Designing a minibinder against a bacterial putative 3-methyladenine DNA glycosylase

Target sequence: MSLALPAPALAPLLLGASLTVRGCTGRIVETEAYTPDDPASHSFPGPTRRNAAMFGPPGHAYVYRIYGLHWCLNVVGLPGHAVLIRALEPLSGLEAMQARRGPGKPLCKGPGMLAEALGITGADDARPFDSADFSLTLDPPEAYLTGTRIGITKAADWPLRFGLTGSRHLSRGF

Starting minibinder: MTRRERRRARREIRRLDAAGLAVEDFALSIKRLSRRAARRGDDREAERLEDIAMRYNQASLALFIEEGFVERRLQ

A model of the two together, with the target as the first chain:
Amino acid sequence: MSLALPAPALAPLLLGASLTVRGCTGRIVETEAYTPDDPASHSFPGPTRRNAAMFGPPGHAYVYRIYGLHWCLNVVGLPGHAVLIRALEPLSGLEAMQARRGPGKPLCKGPGMLAEALGITGADDARPFDSADFSLTLDPPEAYLTGTRIGITKAADWPLRFGLTGSRHLSRGF
Amino acid sequence: MTRRERRRARREIRRLDAAGLAVEDFALSIKRLSRRAARRGDDREAERLEDIAMRYNQASLALFIEEGFVERRLQ
Repeated sequence: MSLALPAPALAPLLLGASLTVRGCTGRIVETEAYTPDDPASHSFPGPTRRNAAMFGPPGHAYVYRIYGLHWCLNVVGLPGHAVLIRALEPLSGLEAMQARRGPGKPLCKGPGMLAEALGITGADDARPFDSADFSLTLDPPEAYLTGTRIGITKAADWPLRFGLTGSRHLSRGF
Repeated sequence: MTRRERRRARREIRRLDAAGLAVEDFALSIKRLSRRAARRGDDREAERLEDIAMRYNQASLALFIEEGFVERRLQ
């Protein structure tokens, strides 16, 4: 299946996928879509130095920093379209994830958390998902939850947050 | 676009970038205050501060988006 899709189509397609990074694997349970016509998207002005990876090839990462502290992982679709990975169900490599996160902390119940758990940094920006230590394996659900996105003020009522039905690993309820 | 207009646009980009980063640092400061309130059990104050931090983080994004529009004029 090609990842060269608009973000609103790609975001639910990525639900259920296995994301493998640095020997750790999690199932994607929550995503958000960002499009070039979206005032909440980094791609809204078109290609810039800050957002160059969003306009690169489909199936590559776009990684950015929020609050100056946390990395956020996106999967790029069509140019200017990106899907934020918001939460994972941890499947394997849990000891390494916990070591990165610290004892007793949740592993992947938020975009900053999962990036830290997997060791994702800006060095992964524009990286293709095509190697054993940085890959996606699709397993899309037949049905999923749809809601509004978290932490934005513009286009806040657009229904572009997607979740795997029944998961206990969501960052926030629908 | 004239040489003078291009030089003004580049100065504007630098100012927007610096402003966006400064607002982001302020949002982080408020986020840290929210975490401290949560640790002492003051959940109402923690939520209030988290809302404020979120609004400043969105203002930082708006500055970076405006920076992008100015950058596009030079392309």

All structures and outcomes here come from computed predictions of the interface, not from binding measurements.

Round 1 tries Leu61Gly+Gln75Phe, and computed binding goes down. In the starting design, Leu61 on the binder's second helix rests against target His42, while Gln75, at the binder's tail, only grazes target Pro47. The variant cannot be placed on the target with confidence. Glycine removes a packing side chain and tends to loosen a helix, which could explain the drop, though Phe75 may share the blame. The starting design remains the incumbent.

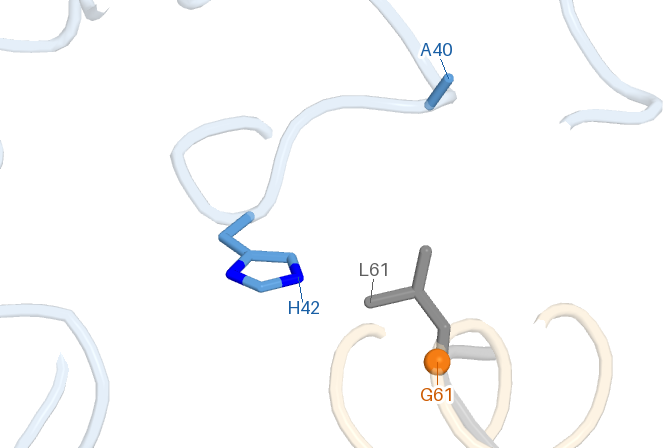
Leu61Gly near target Ala40 and His42, with the old side chain in gray, the new one in orange and target residues in blue. Here and below, any dashes link polar atoms that lie close in one sampled model; the discussion ignores those that don't recur across predictions.

In round 2, Glu71Leu makes predicted affinity fall sharply. The binder's Glu71 lies against target Thr48, hydrogen bonds to the backbone of target Arg49 and forms a salt bridge with that arginine. Leucine can make neither polar interaction, and no reliable binding mode emerges. This spot appears to need the carboxylate, so Glu71 stays.

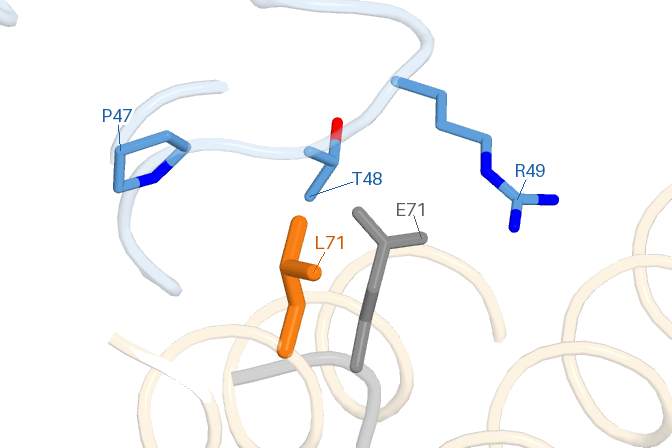
Glu71Leu beside target Pro47, Thr48 and Arg49.

Round 3, Ala53Val+Arg72Ile, is predicted to diminish binding greatly. Binder Ala53 just brushes target Tyr67, and binder Arg72 lies across target Gly46 and Pro47. Both replacements are beta-branched and may fit the helix less comfortably, but the variant's placement is too uncertain to show which one matters. Neither is kept.

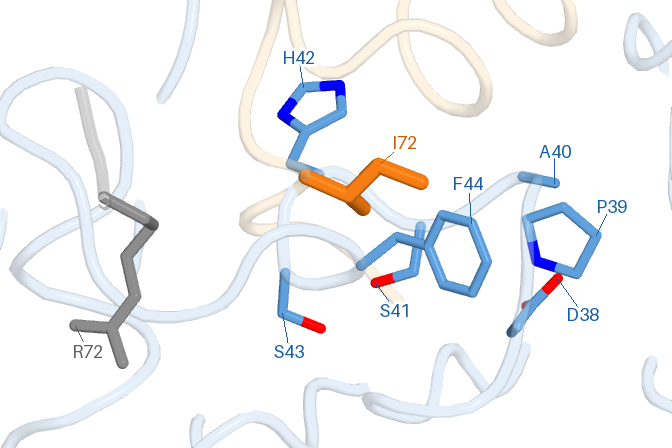
Arg72Ile, laid onto the earlier design's pose, with target Asp38 through Phe44.

With Ile65Gln+Arg72Val in round 4, computed binding goes up. Binder Ile65 offers only nonpolar contact with target Pro45, whereas glutamine hydrogen bonds to target Lys154 and the backbone of target Pro39. Val72 holds on to target Gly46 but gives up Pro47. Elsewhere, binder Glu24 gains contact with target Gly68 and binder Glu50 bonds to target Tyr67, while binder Met54 and Gln58 lose part of their hold on the target's Gly151 to Thr153 loop. An amide suits exposed loop backbone, so Gln65 is a plausible contributor, although the two substitutions cannot be separated. Both enter the new incumbent.

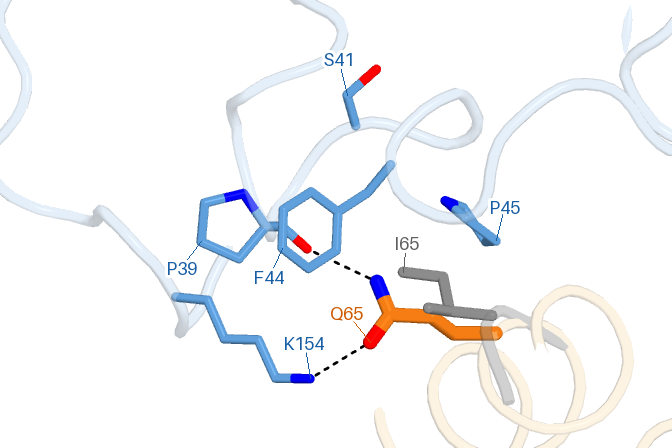
Ile65Gln among target Pro39, Ser41, Phe44, Pro45 and Lys154.

Round 5 brings Glu24Gln+Gln58Met, and predicted affinity falls a long way. Glu24, on the binder's first helix, sits against target Tyr67 and Gly68 and bonds to the Gly68 backbone. Binder Gln58 bonds to the backbone of target Gly151 and touches Thr153. The variant finds no dependable position on the target. Removing a charge at one anchor and an amide at another may be too much at once, and the pair is dropped.

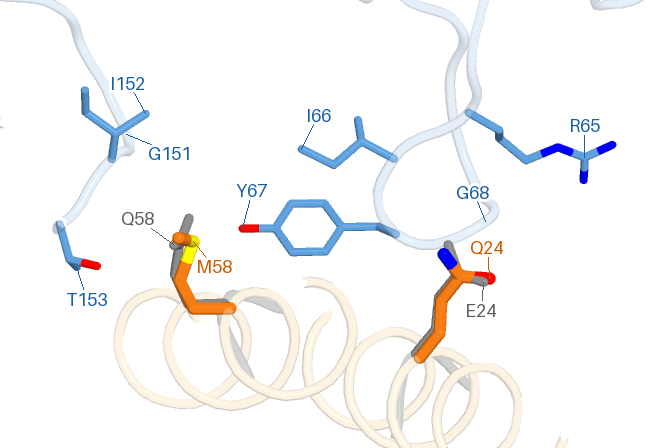
Glu24Gln and Gln58Met with target Arg65 to Gly68 and Gly151 to Thr153.

Asn57Glu, in round 6, is predicted to diminish binding. The binder's asparagine nestles against target Ile66 and Tyr67, but glutamate keeps only the tyrosine. Binder Glu24 also loses its packing with target Gly68, and binder Glu50 its bond to target Tyr67. A longer, charged side chain seems a poorer match for this largely nonpolar patch, and Asn57 is retained.

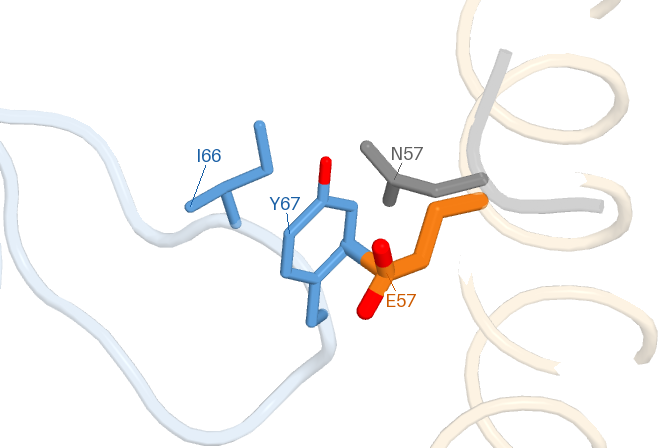
Asn57Glu next to target Ile66 and Tyr67.

In round 7, Leu61Met+Glu71Asp sends computed binding far down. In the incumbent, binder Leu61 makes only light contact with target His42, and binder Glu71 still reaches target Thr48 and the Arg49 backbone. Both swaps look conservative, yet the modelled complex becomes unreliable. Aspartate keeps the charge but may be too short for that backbone bond, although Met61 cannot be cleared. The incumbent stands.

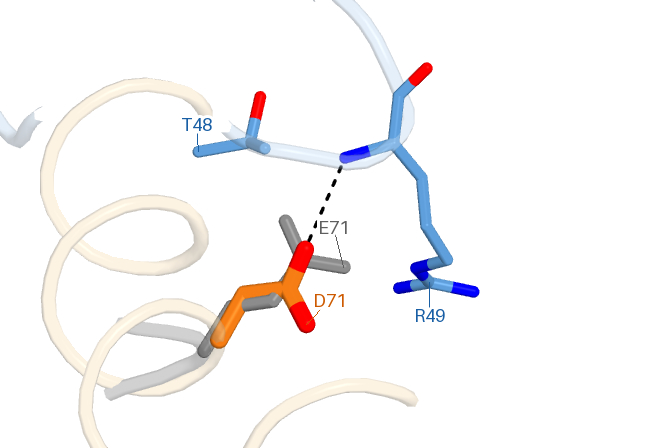
Glu71Asp alongside target Thr48 and Arg49.

Round 8 tests Leu28Gly, and predicted affinity rises strongly. Leu28, on the binder's first helix, leans on target Leu69, while glycine merely skims target Tyr67. The gains appear at other positions: binder Glu24 forms a salt bridge with target Arg65, binder Ala27 meets target Tyr67, and binder Met54 returns to target Gly151. Binder Glu50 loses its bond to the tyrosine. Perhaps the leucine props the helix away from the surface, and removing it lets its neighbors settle. Gly28 joins the incumbent.

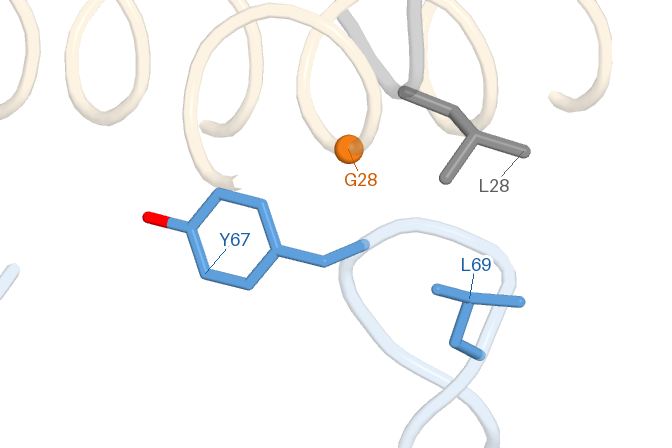
Leu28Gly facing target Tyr67 and Leu69.

Computed binding goes down in round 9 with Gln65Tyr. In the incumbent, binder Gln65 touches target Pro45 and bonds to Lys154 and the Pro39 backbone. Tyrosine lies against target Pro39 and Ser41 and bonds to the backbone from Pro39 to Ser41, but abandons Pro45 and Lys154. Binder Glu24 trades its salt bridge with target Arg65 for a bond to the Tyr67 backbone, and binder Lys31 picks up target Leu69. The new contacts look attractive and do not readily explain the drop, though the ring may shift how the whole binder sits. Gln65 stays.

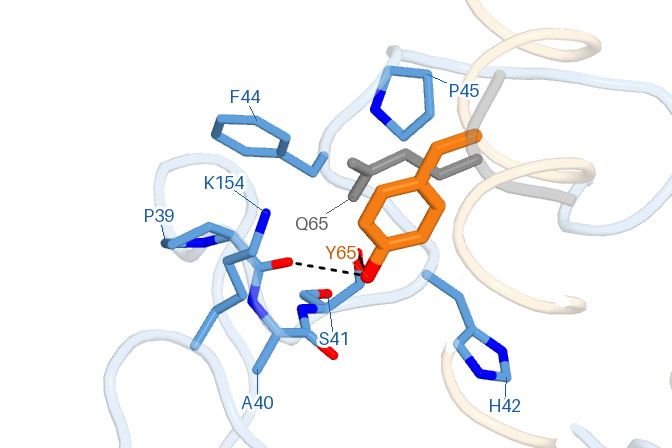
Gln65Tyr with target Pro39 to His42, Phe44, Pro45 and Lys154.

Round 10, Met54Val+Gln58Asn, is predicted to boost binding. Valine touches target Gly151 just as methionine does. Asn58 preserves the glutamine's packing with target Ile152 and Thr153 and its bonds to Thr153 and the Gly151 backbone, then adds a bond to the Thr153 backbone. Binder Leu61 now reaches target Ala40, and binder Gln65 exchanges its bond to target Lys154 for one to the Ser41 backbone. Shorter side chains may let the second helix sit closer to both loops. Neither substitution can be credited alone, and both are carried forward.

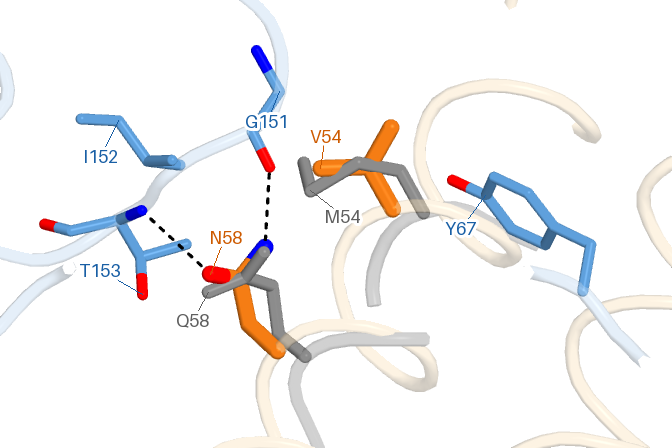
Gln58Asn and Met54Val with target Tyr67, Gly151, Ile152 and Thr153.

Predicted affinity falls steeply with Phe64Glu+Val72Met in round 11. Binder Phe64 lies against target Arg50, and binder Val72 against target Gly46. A glutamate near an arginine sounds favorable, but the variant has no trustworthy binding mode. The arginine may be better served here by an aromatic surface, or methionine may fit poorly against the loop. Both substitutions are discarded.

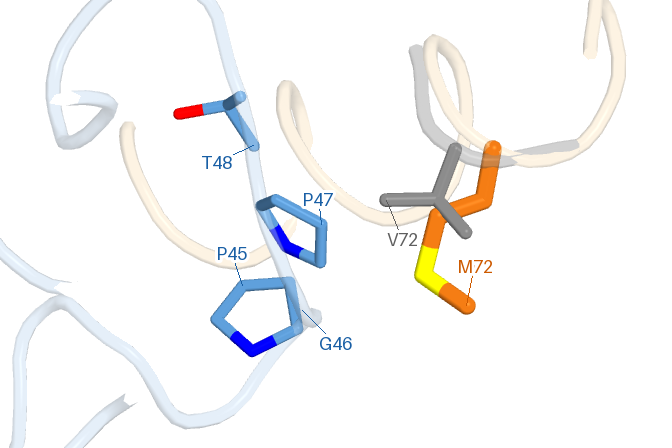
Val72Met, laid onto the earlier design's pose, by target Pro45, Gly46, Pro47 and Thr48.

Round 12 introduces Lys31Pro, and computed binding goes down heavily. The binder's lysine rests on target Tyr67, whereas proline makes no lasting contact with the target. Binder Glu24 also loses target Ile66 and Gly68, including its backbone bond. Proline lacks the backbone NH that a helix relies on, so it probably distorts the first helix as well as removing a contact. Lys31 is kept.

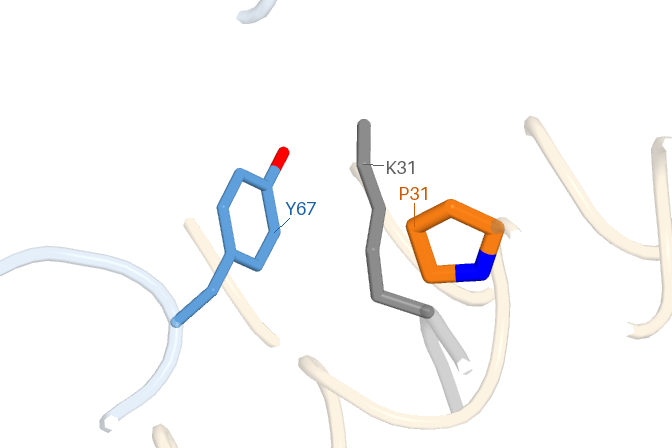
Lys31Pro near target Tyr67.

In round 13, Leu61Gln+Phe69Arg is predicted to diminish binding. Binder Gln61 stays against target His42 and gains a hydrogen bond to it, but lacks the leucine's contact with Ala40. Binder Phe69 covers target Phe44 and Pro45, and arginine gives this up while bringing a positive charge near target Lys154. Binder Glu71 gains packing with target Arg49, but binder Asn58 loses target Ile152 and its bonds to Thr153. Lost nonpolar contact and charge repulsion are likely costs, and the incumbent is unchanged.

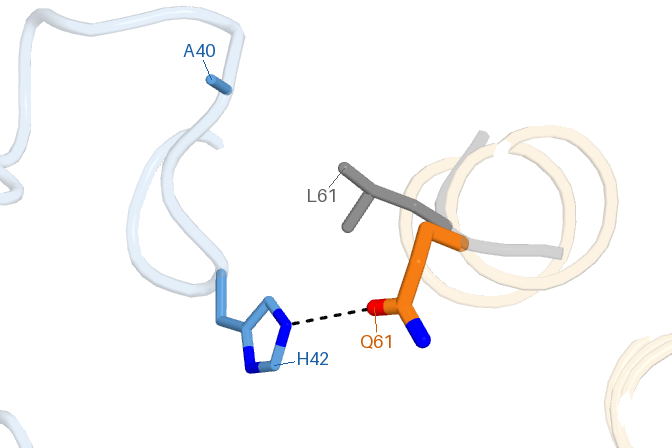
Leu61Gln beside target Ala40 and His42.

Asn58Leu+Glu67Leu, in round 14, makes predicted affinity fall substantially. Binder Leu58 still fits against target Gly151 to Thr153 but cannot make the asparagine's hydrogen bonds. Binder Glu67 forms salt bridges with target Arg49 and Arg50, and its replacement has no stable contact at all. Binder Leu61 also slips off target Ala40. Packing alone seems unable to replace these polar interactions, though each substitution's share is unknown. Neither is adopted.

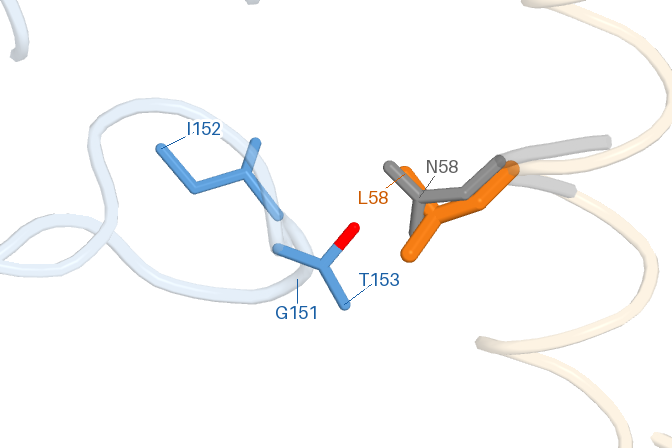
Asn58Leu against target Gly151, Ile152 and Thr153.

Round 15 tries Glu67Lys, and computed binding goes down by a wide margin. The binder's salt bridges to target Arg49 and Arg50 give way to a positive side chain, and the binder can no longer be positioned with confidence. Repulsion on top of lost attraction is the natural reading, so Glu67 stays.

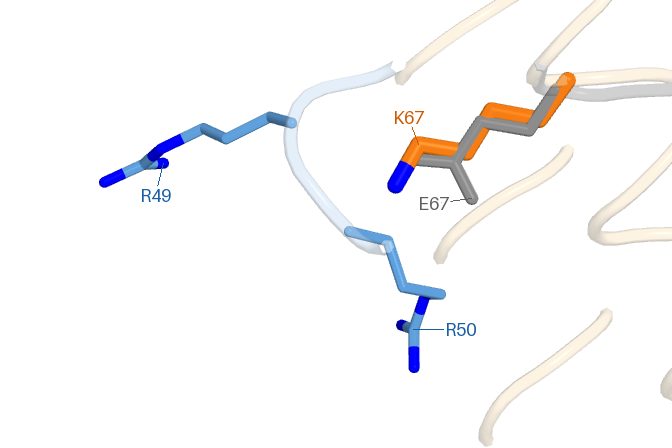
Glu67Lys facing target Arg49 and Arg50.

The best design is the round 10 incumbent, carrying Leu28Gly+Met54Val+Gln58Asn+Ile65Gln+Arg72Val. Its modelled interface is confident, and its predicted binding is far better than the starting design's.

Final sequence: MTRRERRRARREIRRLDAAGLAVEDFAGSIKRLSRRAARRGDDREAERLEDIAVRYNNASLALFQEEGFVEVRLQ

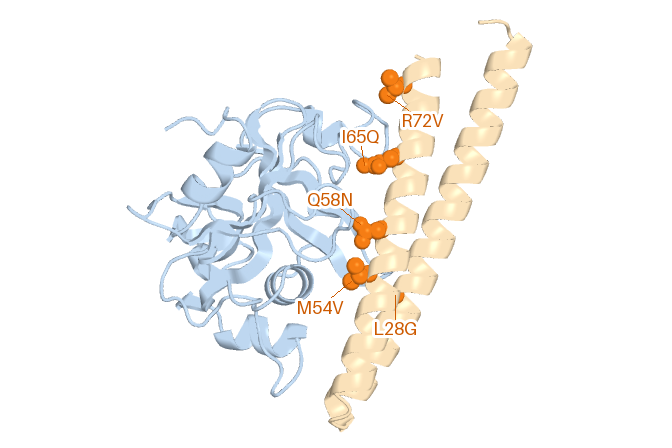
The whole final complex, with the target in pale blue, the binder in pale orange and side chains that differ from the start as orange spheres.

The predictions favor acidic side chains facing target Arg49 and Arg50. Binder Glu67 and Glu71 have direct support from single substitutions, while Asp17 adds salt bridges and Phe64 an aromatic surface. Around target Tyr67, they favor an intact first helix with Glu24, Ala27 and Lys31, minimal bulk at binder position 28, and a neutral Asn57 on the second helix.

Along the target's loops, the favored binder has amides that bond to exposed backbone: Asn58 at target Gly151 and Thr153, and Gln65 at target Pro39 and Ser41. Binder Val54, Leu61, Phe69 and Val72 supply nonpolar contact around them, although these four and Asn58 are only ever varied in pairs.

The predictions argue against lysine at binder position 67, leucine at 71, proline at 31, glutamate at 57, tyrosine at 65 and a return to leucine at 28. Less certainly, they also disfavor a positive charge near target Lys154 and the loss of the amide at binder position 58.